Designing a nanobody against a Methylobacterium DUF2188 protein

A glutamate projects from a helix of our target, a DUF2188 domain-containing protein from Methylobacterium, and meets three side chains of the starting nanobody: a leucine, a tyrosine and a serine. Around it lie more helical surface and a loop near the end of the chain.

The target: MEAEVDWSRYAVVHWTVDLQPDRGELRRCGRTRAFAGLAEAVLFATELNGPQRQTARVDCGGQTYHLPAIERFVTRSDFPHREESEAA

The starting binder: EVQLVESGGGVVQPGGSLRLSCAASGFTLSDYINYWYRQAAGIERELIASIYTDGSTSYVDSVKGRFTISRDNSENTMYLQMNSLRAEDTGLYYCASLRVVRAGGRYEAIVYWGQGTLVTVSS

Here is the predicted structure of the unmutated complex.
Amino acid sequence: MEAEVDWSRYAVVHWTVDLQPDRGELRRCGRTRAFAGLAEAVLFATELNGPQRQTARVDCGGQTYHLPAIERFVTRSDFPHREESEAA
Amino acid sequence: EVQLVESGGGVVQPGGSLRLSCAASGFTLSDYINYWYRQAAGIERELIASIYTDGSTSYVDSVKGRFTISRDNSENTMYLQMNSLRAEDTGLYYCASLRVVRAGGRYEAIVYWGQGTLVTVSS
């Protein structure tokens, strides 16, 4: 349920881009970027454009997270963020 | 001052509809990724719908086809239209707005949260 998440654990993001809508050909190129922490990896994946985001995978700790899990991560109450709180 | 204020919650019978609003002030809603989430008693908070800055949307399976997220940029407000409500949809509904920024070569998030509006589905 609320398994503890290590936001500082090394993570790798994989995604694909469609480089050429060539005639009859699909040129999907894999991209990879490593991050020192899971929180950054999740934020990077969140910033991908819509088509790329749909292909994104975050590998961390032997688990692979796709977009639904990435969206759940970024909205967790314990997700690291710069604070701009509601008015007290 | 930054605020997100939810409204539109209430008591409704199963099969009914409600429209929730999330009004933003102090920032421009369309520059942020916007979310609706809900929390039932004794359960972890659940993301239910997302609308990205490019207008693309995403839903969890339990609400697909029944709930619709939308944004009115001229009113700086987003909405959640909830149709075909069920008892299991009962909960406190929150909106949130997130912007990813680069600071010092790192990716960081700025998040604003609302206070919540209560939805009760009961006969």

All structures and outcomes here are computed predictions, not measurements. Numbering runs sequentially along each chain and follows no antibody scheme. Each trial mutates the parent, the best design so far. Mutated residues belong to the binder, and the partners they touch belong to the target.

Is Ser58Arg/Tyr107Arg positive, negative or null for affinity? Ser58 in CDR2 hydrogen-bonds to that glutamate, Glu71, while Tyr107 in CDR3 lies against the target's Phe35, Glu40, Leu43 and Phe44. Positive, the prediction says, and this becomes the parent. Arg58 forms a salt bridge with Glu71 and reaches Leu67. Arg107 loses Phe35 but pairs with Glu40 and Glu47. Matching these acids probably outweighs repulsion from the target's nearby Arg33.

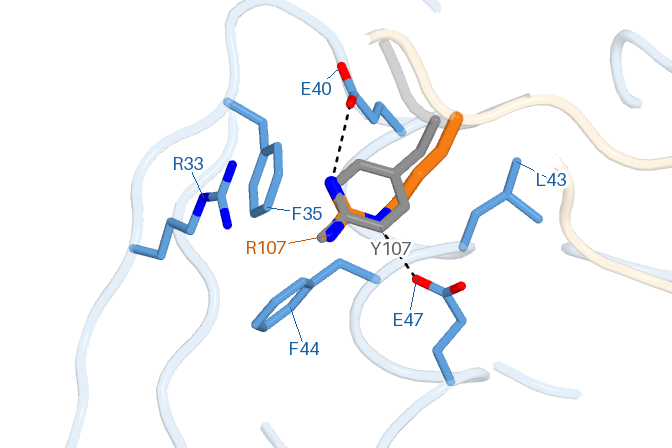
Tyr107Arg, with the old side chain gray, the new one orange, and target residues including Arg33, Glu40 and Glu47 blue. Dashes in these pictures mark polar contacts in a single prediction; the description keeps to bonds found in a majority of the models.

What is the effect of Arg58Tyr/Val100Ile on binding? Arg58 pairs with Glu71, and Val100 in CDR3 touches Leu43 and Glu47. Negative, as modelled. The binder shifts, Ile100 adds Thr46, and Tyr58 rests on Leu67 and Pro68. Losing the Glu71 salt bridge, along with CDR2's polar bonds to the target's Arg53, is the likely cost.

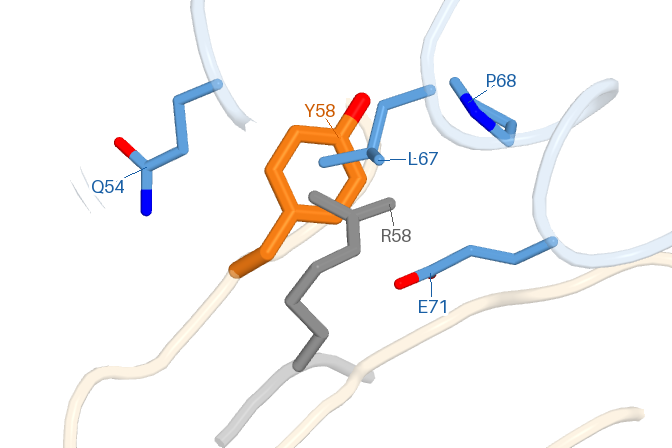
Arg58Tyr beside target Leu67, Pro68 and Glu71.

Does Asp54Gln/Ser56Tyr/Arg58Lys favour or disfavour binding? In CDR2, Asp54 bonds to Arg53 and the Gly50 backbone, Ser56 to Arg53, and Arg58 to Glu71. It strongly disfavours predicted binding. No reliable placement emerges, so we can only suspect that disturbing three polar links together is too much.

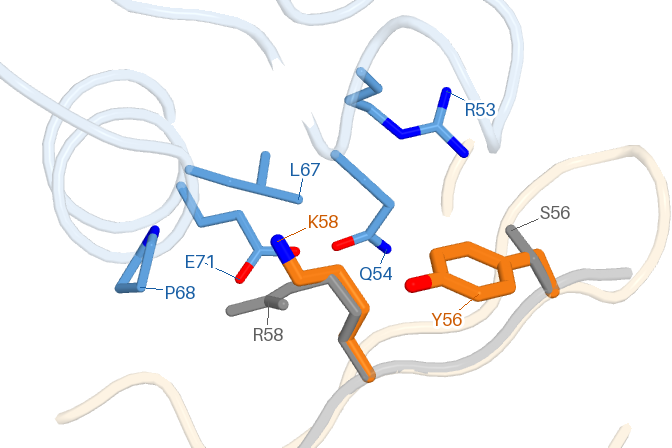
Arg58Lys and Ser56Tyr laid onto the parent's pose, near target Arg53 and Glu71.

Would Tyr52Asp/Ser56Glu/Ile110Trp be worth keeping? Tyr52 in CDR2 lies against Arg53 and hydrogen-bonds to Glu71, Ser56 bonds to Arg53, and Ile110 in CDR3 touches Arg82. No, predicted binding declines sharply. In a shifted pose, Asp52 pairs with Arg53, Glu56 grazes Gln54, and Trp110 meets Glu83. The binder's Asp54 loses Arg53, so the new salt bridge seems merely to replace an old one.

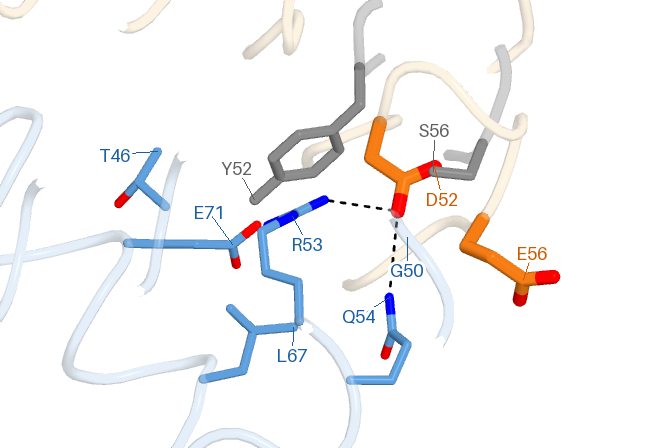
Tyr52Asp and Ser56Glu with target Arg53, Gln54 and Glu71.

Does Arg106Tyr/Tyr112Lys, in CDR3, leave affinity intact? Arg106 only brushes Glu40, and Tyr112 rests on Glu84. Yes, computed affinity is about the same, and the parent stays. Tyr106 remains peripheral, while Lys112 trades packing for a salt bridge to Glu84, apparently an even exchange.

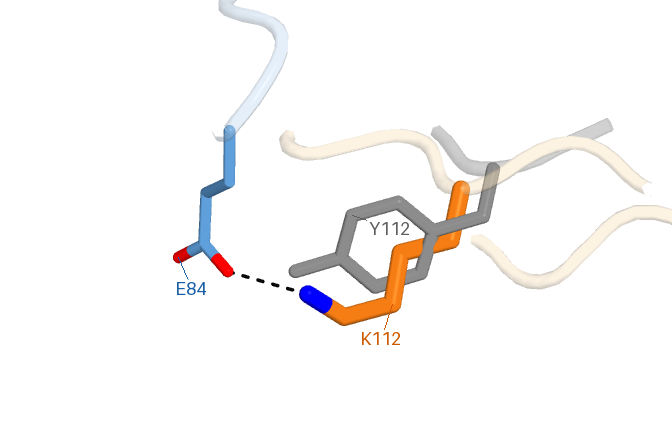
Tyr112Lys beside target Glu84.

With Tyr52Arg/Gly105Asn, would the complex be more or less stable? Tyr52 spans Arg53 and Glu71, while Gly105 in CDR3 hardly reaches Glu40. Much less stable, by prediction, and the binder cannot be placed with confidence. An arginine beside the target's Arg53 may be repelled, though losing glycine's flexibility could also matter.

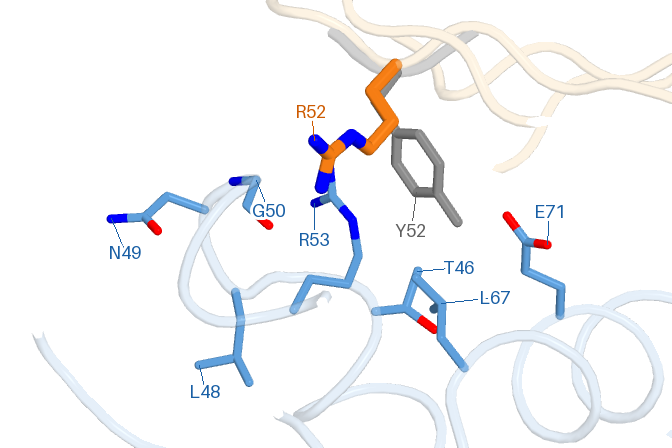
Tyr52Arg laid onto the parent's pose, near target Arg53 and Glu71.

How would you rate Glu108Val/Ile110Tyr/Val111Leu for affinity? In CDR3, Glu108 forms a salt bridge with Arg82, Ile110 touches that same arginine, and Val111 touches His81. Positive, as predicted, and all three carry forward. Val108 still contacts Arg82, Tyr110 lies along Arg82, Glu83 and Glu84, and Leu111 reaches Thr75 as well as His81. Broader packing plausibly repays the lost salt bridge, though no single mutation can claim the gain.

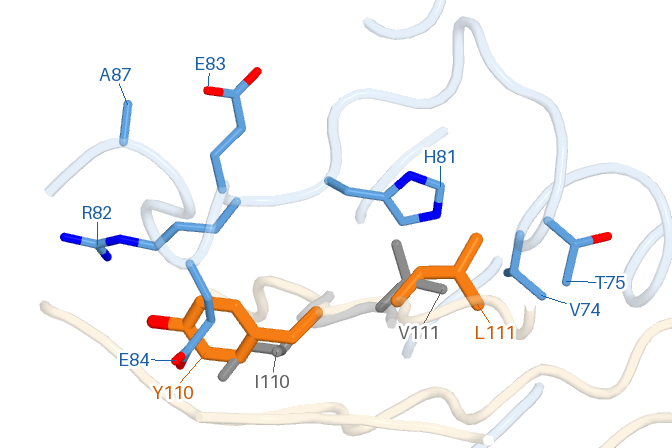
Ile110Tyr and Val111Leu with target Thr75 and His81 through Glu84.

What does Arg107Ile/Tyr110Lys/Leu111Ser do to binding? Arg107 pairs with Glu40 and Glu47, Tyr110 covers Arg82 through Glu84, and Leu111 touches Thr75 and His81. The predicted effect is negative. Ile107 keeps Leu43 and Phe44 but cannot form salt bridges, Lys110 only skims the target's loop, and Ser111 hydrogen-bonds to His81 but loses Thr75. Each loss may contribute.

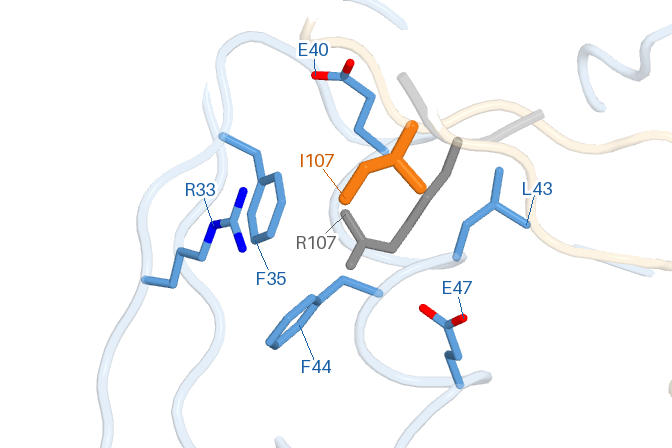
Arg107Ile among target Glu40, Leu43, Phe44 and Glu47.

Is binding favoured or disfavoured by Arg58Phe/Arg107Tyr/Ala109Ile? Both arginines pair with target glutamates, while Ala109 in CDR3 touches Leu43 and bonds backbone to backbone with Arg82. Heavily disfavoured, in the prediction, with no trustworthy pose. Removing both charges is one plausible cause, and crowding the backbone bond with a branched side chain is another.

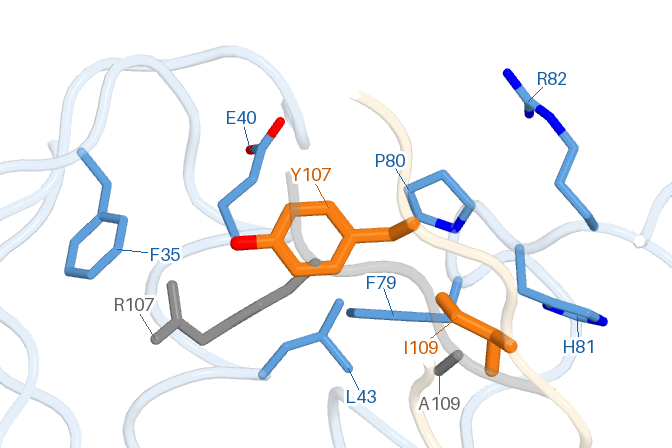
Arg107Tyr and Ala109Ile near target Glu40, Leu43 and Arg82.

If Tyr32Ser/Val100Ile were adopted, would it be worth keeping? Tyr32 in CDR1 has no lasting target contact, and Val100 touches Leu43 and Glu47. Yes, predicted binding improves, and this is the new parent. Ser32 also stays clear, while Ile100 and the binder's Ile33 both gain Thr46. Fuller packing may explain it, although an indirect effect of Ser32 is possible. The result also points to Arg58Tyr as the trouble when Ile100 appeared earlier.

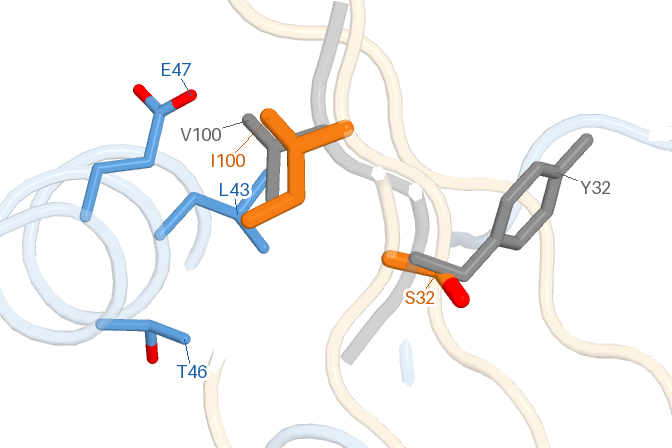
Val100Ile and Tyr32Ser with target Leu43, Thr46 and Glu47.

Is affinity unchanged by Arg106Pro/Val108Asp? Arg106 grazes Glu40, and Val108 leans on Arg82. No, modelled affinity drops steeply. Pro106 still grazes Glu40 and Asp108 gains a salt bridge to Arg82, so the contacts do not explain the fall. Proline may constrain CDR3 unfavourably.

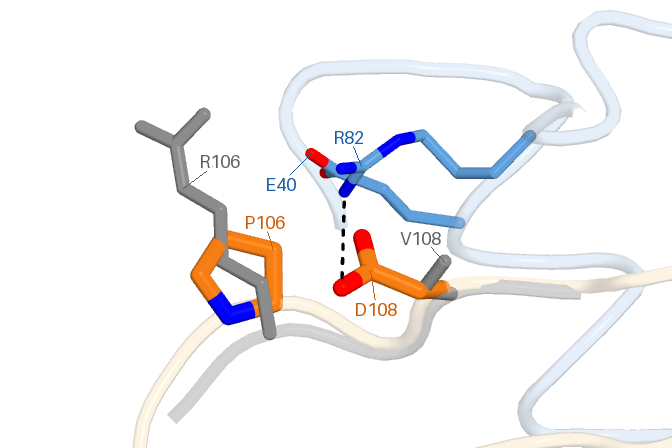
Val108Asp and Arg106Pro with target Glu40 and Arg82.

Would Asp54Thr/Leu98Val make the complex more or less stable? Asp54 holds Arg53 and the Gly50 backbone, and Leu98 in CDR3 touches Val74. Far less stable, as computed. Val98 still reaches Val74, but Thr54 has no steady partner, and the binder's Arg107 loses its bridge to Glu40. The missing aspartate is the likelier cause, since neutral threonine cannot replace its charge.

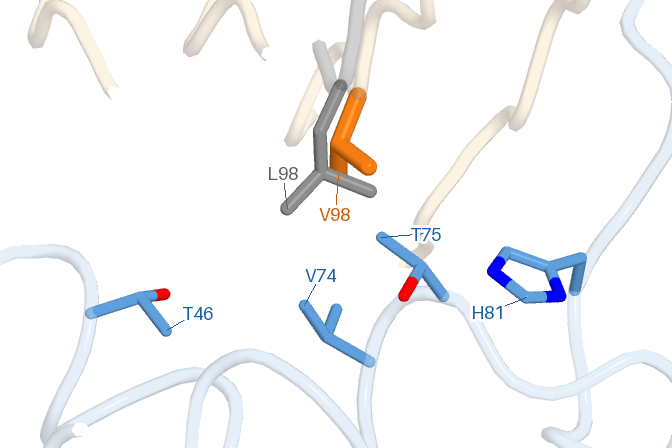
Leu98Val near target Val74, Thr75 and His81.

Is Ile100Gln/Arg106His positive, negative or null for affinity? Ile100 sits against Leu43, Thr46 and Glu47, with Arg106 at the fringe by Glu40. Strongly negative, by prediction. His106 stays marginal, while Gln100 keeps Leu43 and hydrogen-bonds to Thr46 but loses Glu47. This patch seems to prefer nonpolar packing, perhaps because one bond poorly repays stripping water from an amide.

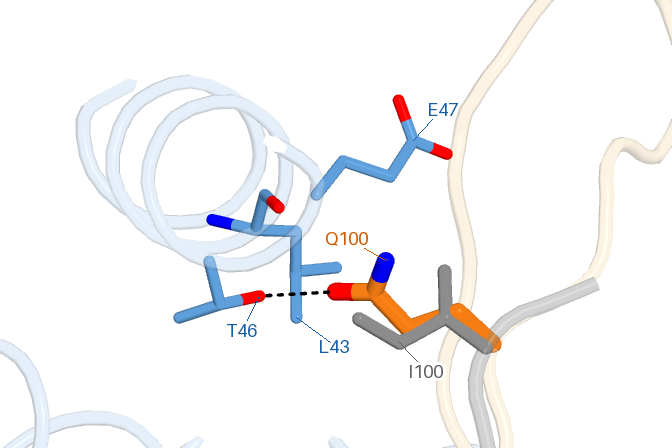
Ile100Gln against target Leu43, Thr46 and Glu47.

What effect does Leu111Phe/Tyr112Phe have on binding? Leu111 touches Thr75 and His81, and Tyr112 both rests on Glu84 and hydrogen-bonds to it. Negative, as modelled. Phe111 keeps both partners, but Phe112 comes away, and the binder's Arg99 loses its salt bridge to Glu84. The tyrosine hydroxyl may help hold that glutamate, a job lysine's charge could have done earlier.

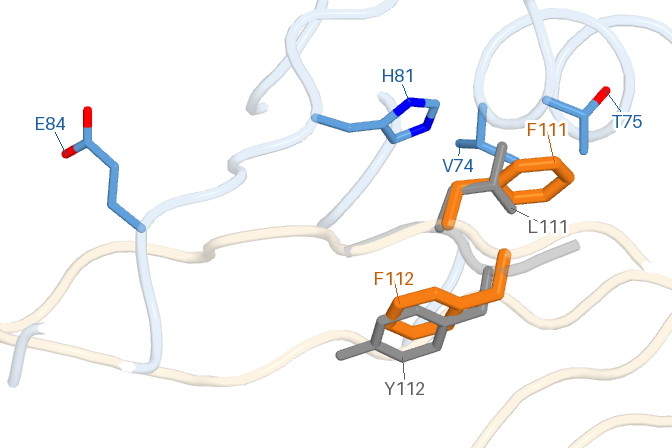
Leu111Phe and Tyr112Phe with target Thr75, His81 and Glu84.

Does Tyr52Phe/Leu98Tyr favour or disfavour binding? Tyr52 touches Arg53 and Glu71, hydrogen-bonding to the latter, and Leu98 meets Val74. It greatly disfavours predicted binding, leaving the pose uncertain. The deleted hydroxyl at 52 or the added bulk at 98 could be responsible; this pair cannot tell us which.

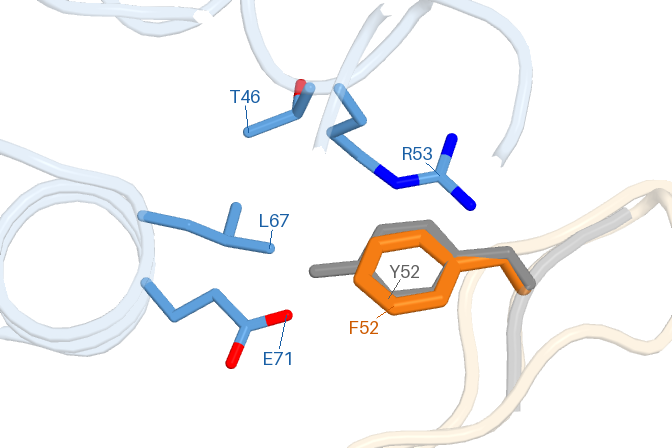
Tyr52Phe near target Arg53, Leu67 and Glu71.

Would you keep Ser56Gln/Ala109Trp for binding purposes? Ser56 bonds to Arg53, and Ala109 sits against Leu43 with its backbone bonded to Arg82. No, expected binding falls a long way. Both new residues keep those links and add more, Gln56 with Gly50 and Gln54, Trp109 with Phe79, Pro80 and His81. Yet the binder's Ile100 loses Thr46 and its Arg107 loses Phe44, suggesting that the large indole wedges CDR3 away from the helix.

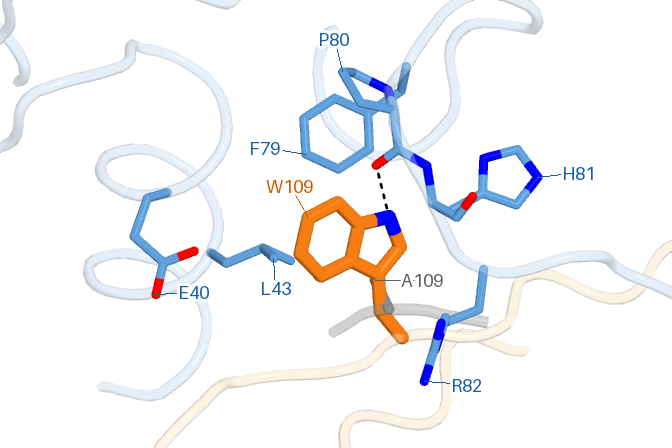
Ala109Trp among target Leu43 and Phe79 through Arg82.

Does Tyr52Asp/Ser56Gln/Val108Trp leave affinity intact? Tyr52 spans Arg53 and Glu71, Ser56 bonds to Arg53, and Val108 touches Arg82. No, predicted affinity drops sharply. Gln56 meets Gly50 and Trp108 stays on Arg82. Asp52 gives up Glu71 and again takes Arg53 from the binder's Asp54, so the two aspartates probably compete for one partner.

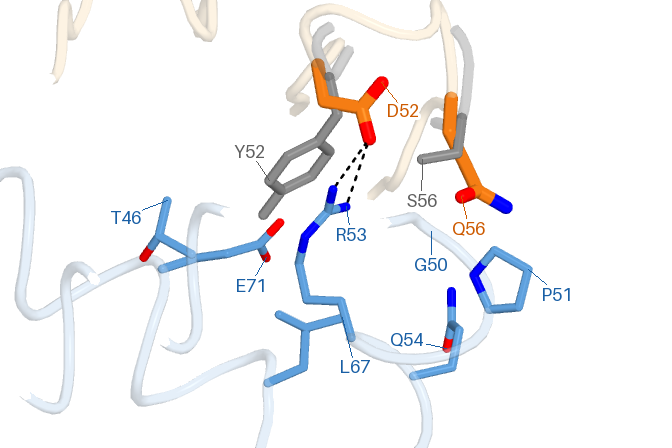
Tyr52Asp and Ser56Gln near target Gly50, Arg53 and Glu71.

If Ser56Trp/Val108Gln went in, would the complex be more or less stable? Ser56 hydrogen-bonds to Arg53, and Val108 rests on Arg82. About equally stable, as computed, so the parent stays. Trp56 exchanges that bond for packing against Gly50 and Gln54, and Gln108 adds a hydrogen bond to Arg82. Both positions appear tolerant, unless opposite effects cancel.

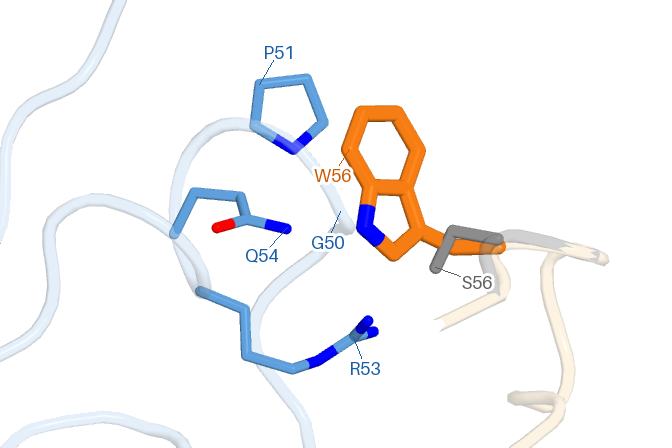
Ser56Trp beside target Gly50, Arg53 and Gln54.

How does Ser50Lys/Tyr110Lys rate for affinity? Ser50 in CDR2 hydrogen-bonds to Glu71, and Tyr110 lies on Arg82 and Glu84. Negative, the prediction says. The binder takes a different pose, with Lys50 just brushing Thr75 and Lys110 against Glu83 and Ser85. Lysine may be too long for serine's place despite the nearby acid, and losing the ring at 110 may add to the cost.

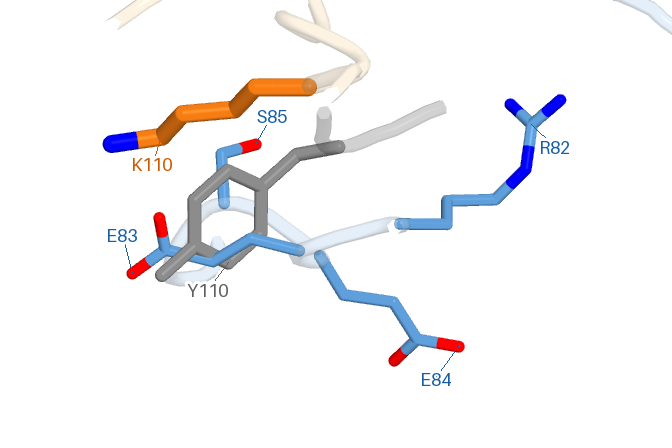
Tyr110Lys along target Arg82 through Ser85.

The best design overall therefore carries Tyr32Ser/Ser58Arg/Val100Ile/Tyr107Arg/Glu108Val/Ile110Tyr/Val111Leu. It is predicted to bind far better than the start, with a confidently modelled interface.

Its sequence: EVQLVESGGGVVQPGGSLRLSCAASGFTLSDSINYWYRQAAGIERELIASIYTDGSTRYVDSVKGRFTISRDNSENTMYLQMNSLRAEDTGLYYCASLRIVRAGGRRVAYLYWGQGTLVTVSS

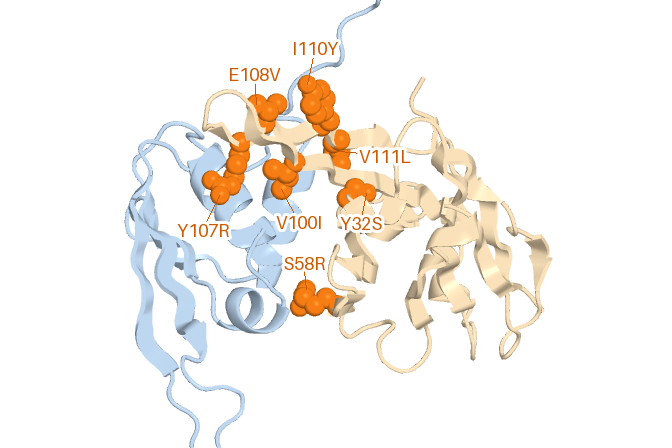
The final complex, with the target pale blue, the binder pale orange, and side chains that differ from the start as orange spheres.

So what does this target want? The predictions favour arginines at binder positions 58 and 107, the first facing the target's Glu71 and the second its Glu40 and Glu47. In CDR2 they also favour a small Ser50 bonded to Glu71, Tyr52 spanning Glu71 and Arg53, and Asp54 as the acidic partner of Arg53. In CDR3 they favour moderate nonpolar side chains: Leu98 on Val74, Ile100 on Leu43 and Thr46, and Leu111 on Thr75 and His81. Along the target's loop, they favour a small Ala109 at the backbone bond to Arg82, an aromatic Tyr110, and a residue at 112 that can bond to Glu84.

Binder positions 56, 106 and 108 seem to allow more variety. Because the mutations came in groups, the warnings are inferences: avoid replacing Tyr52 or Asp54, removing the two arginines, adding bulk at 109, or placing glutamine at 100, proline at 106, or lysine at 50 or 110. Judge any new contact by what it displaces as well as by what it adds.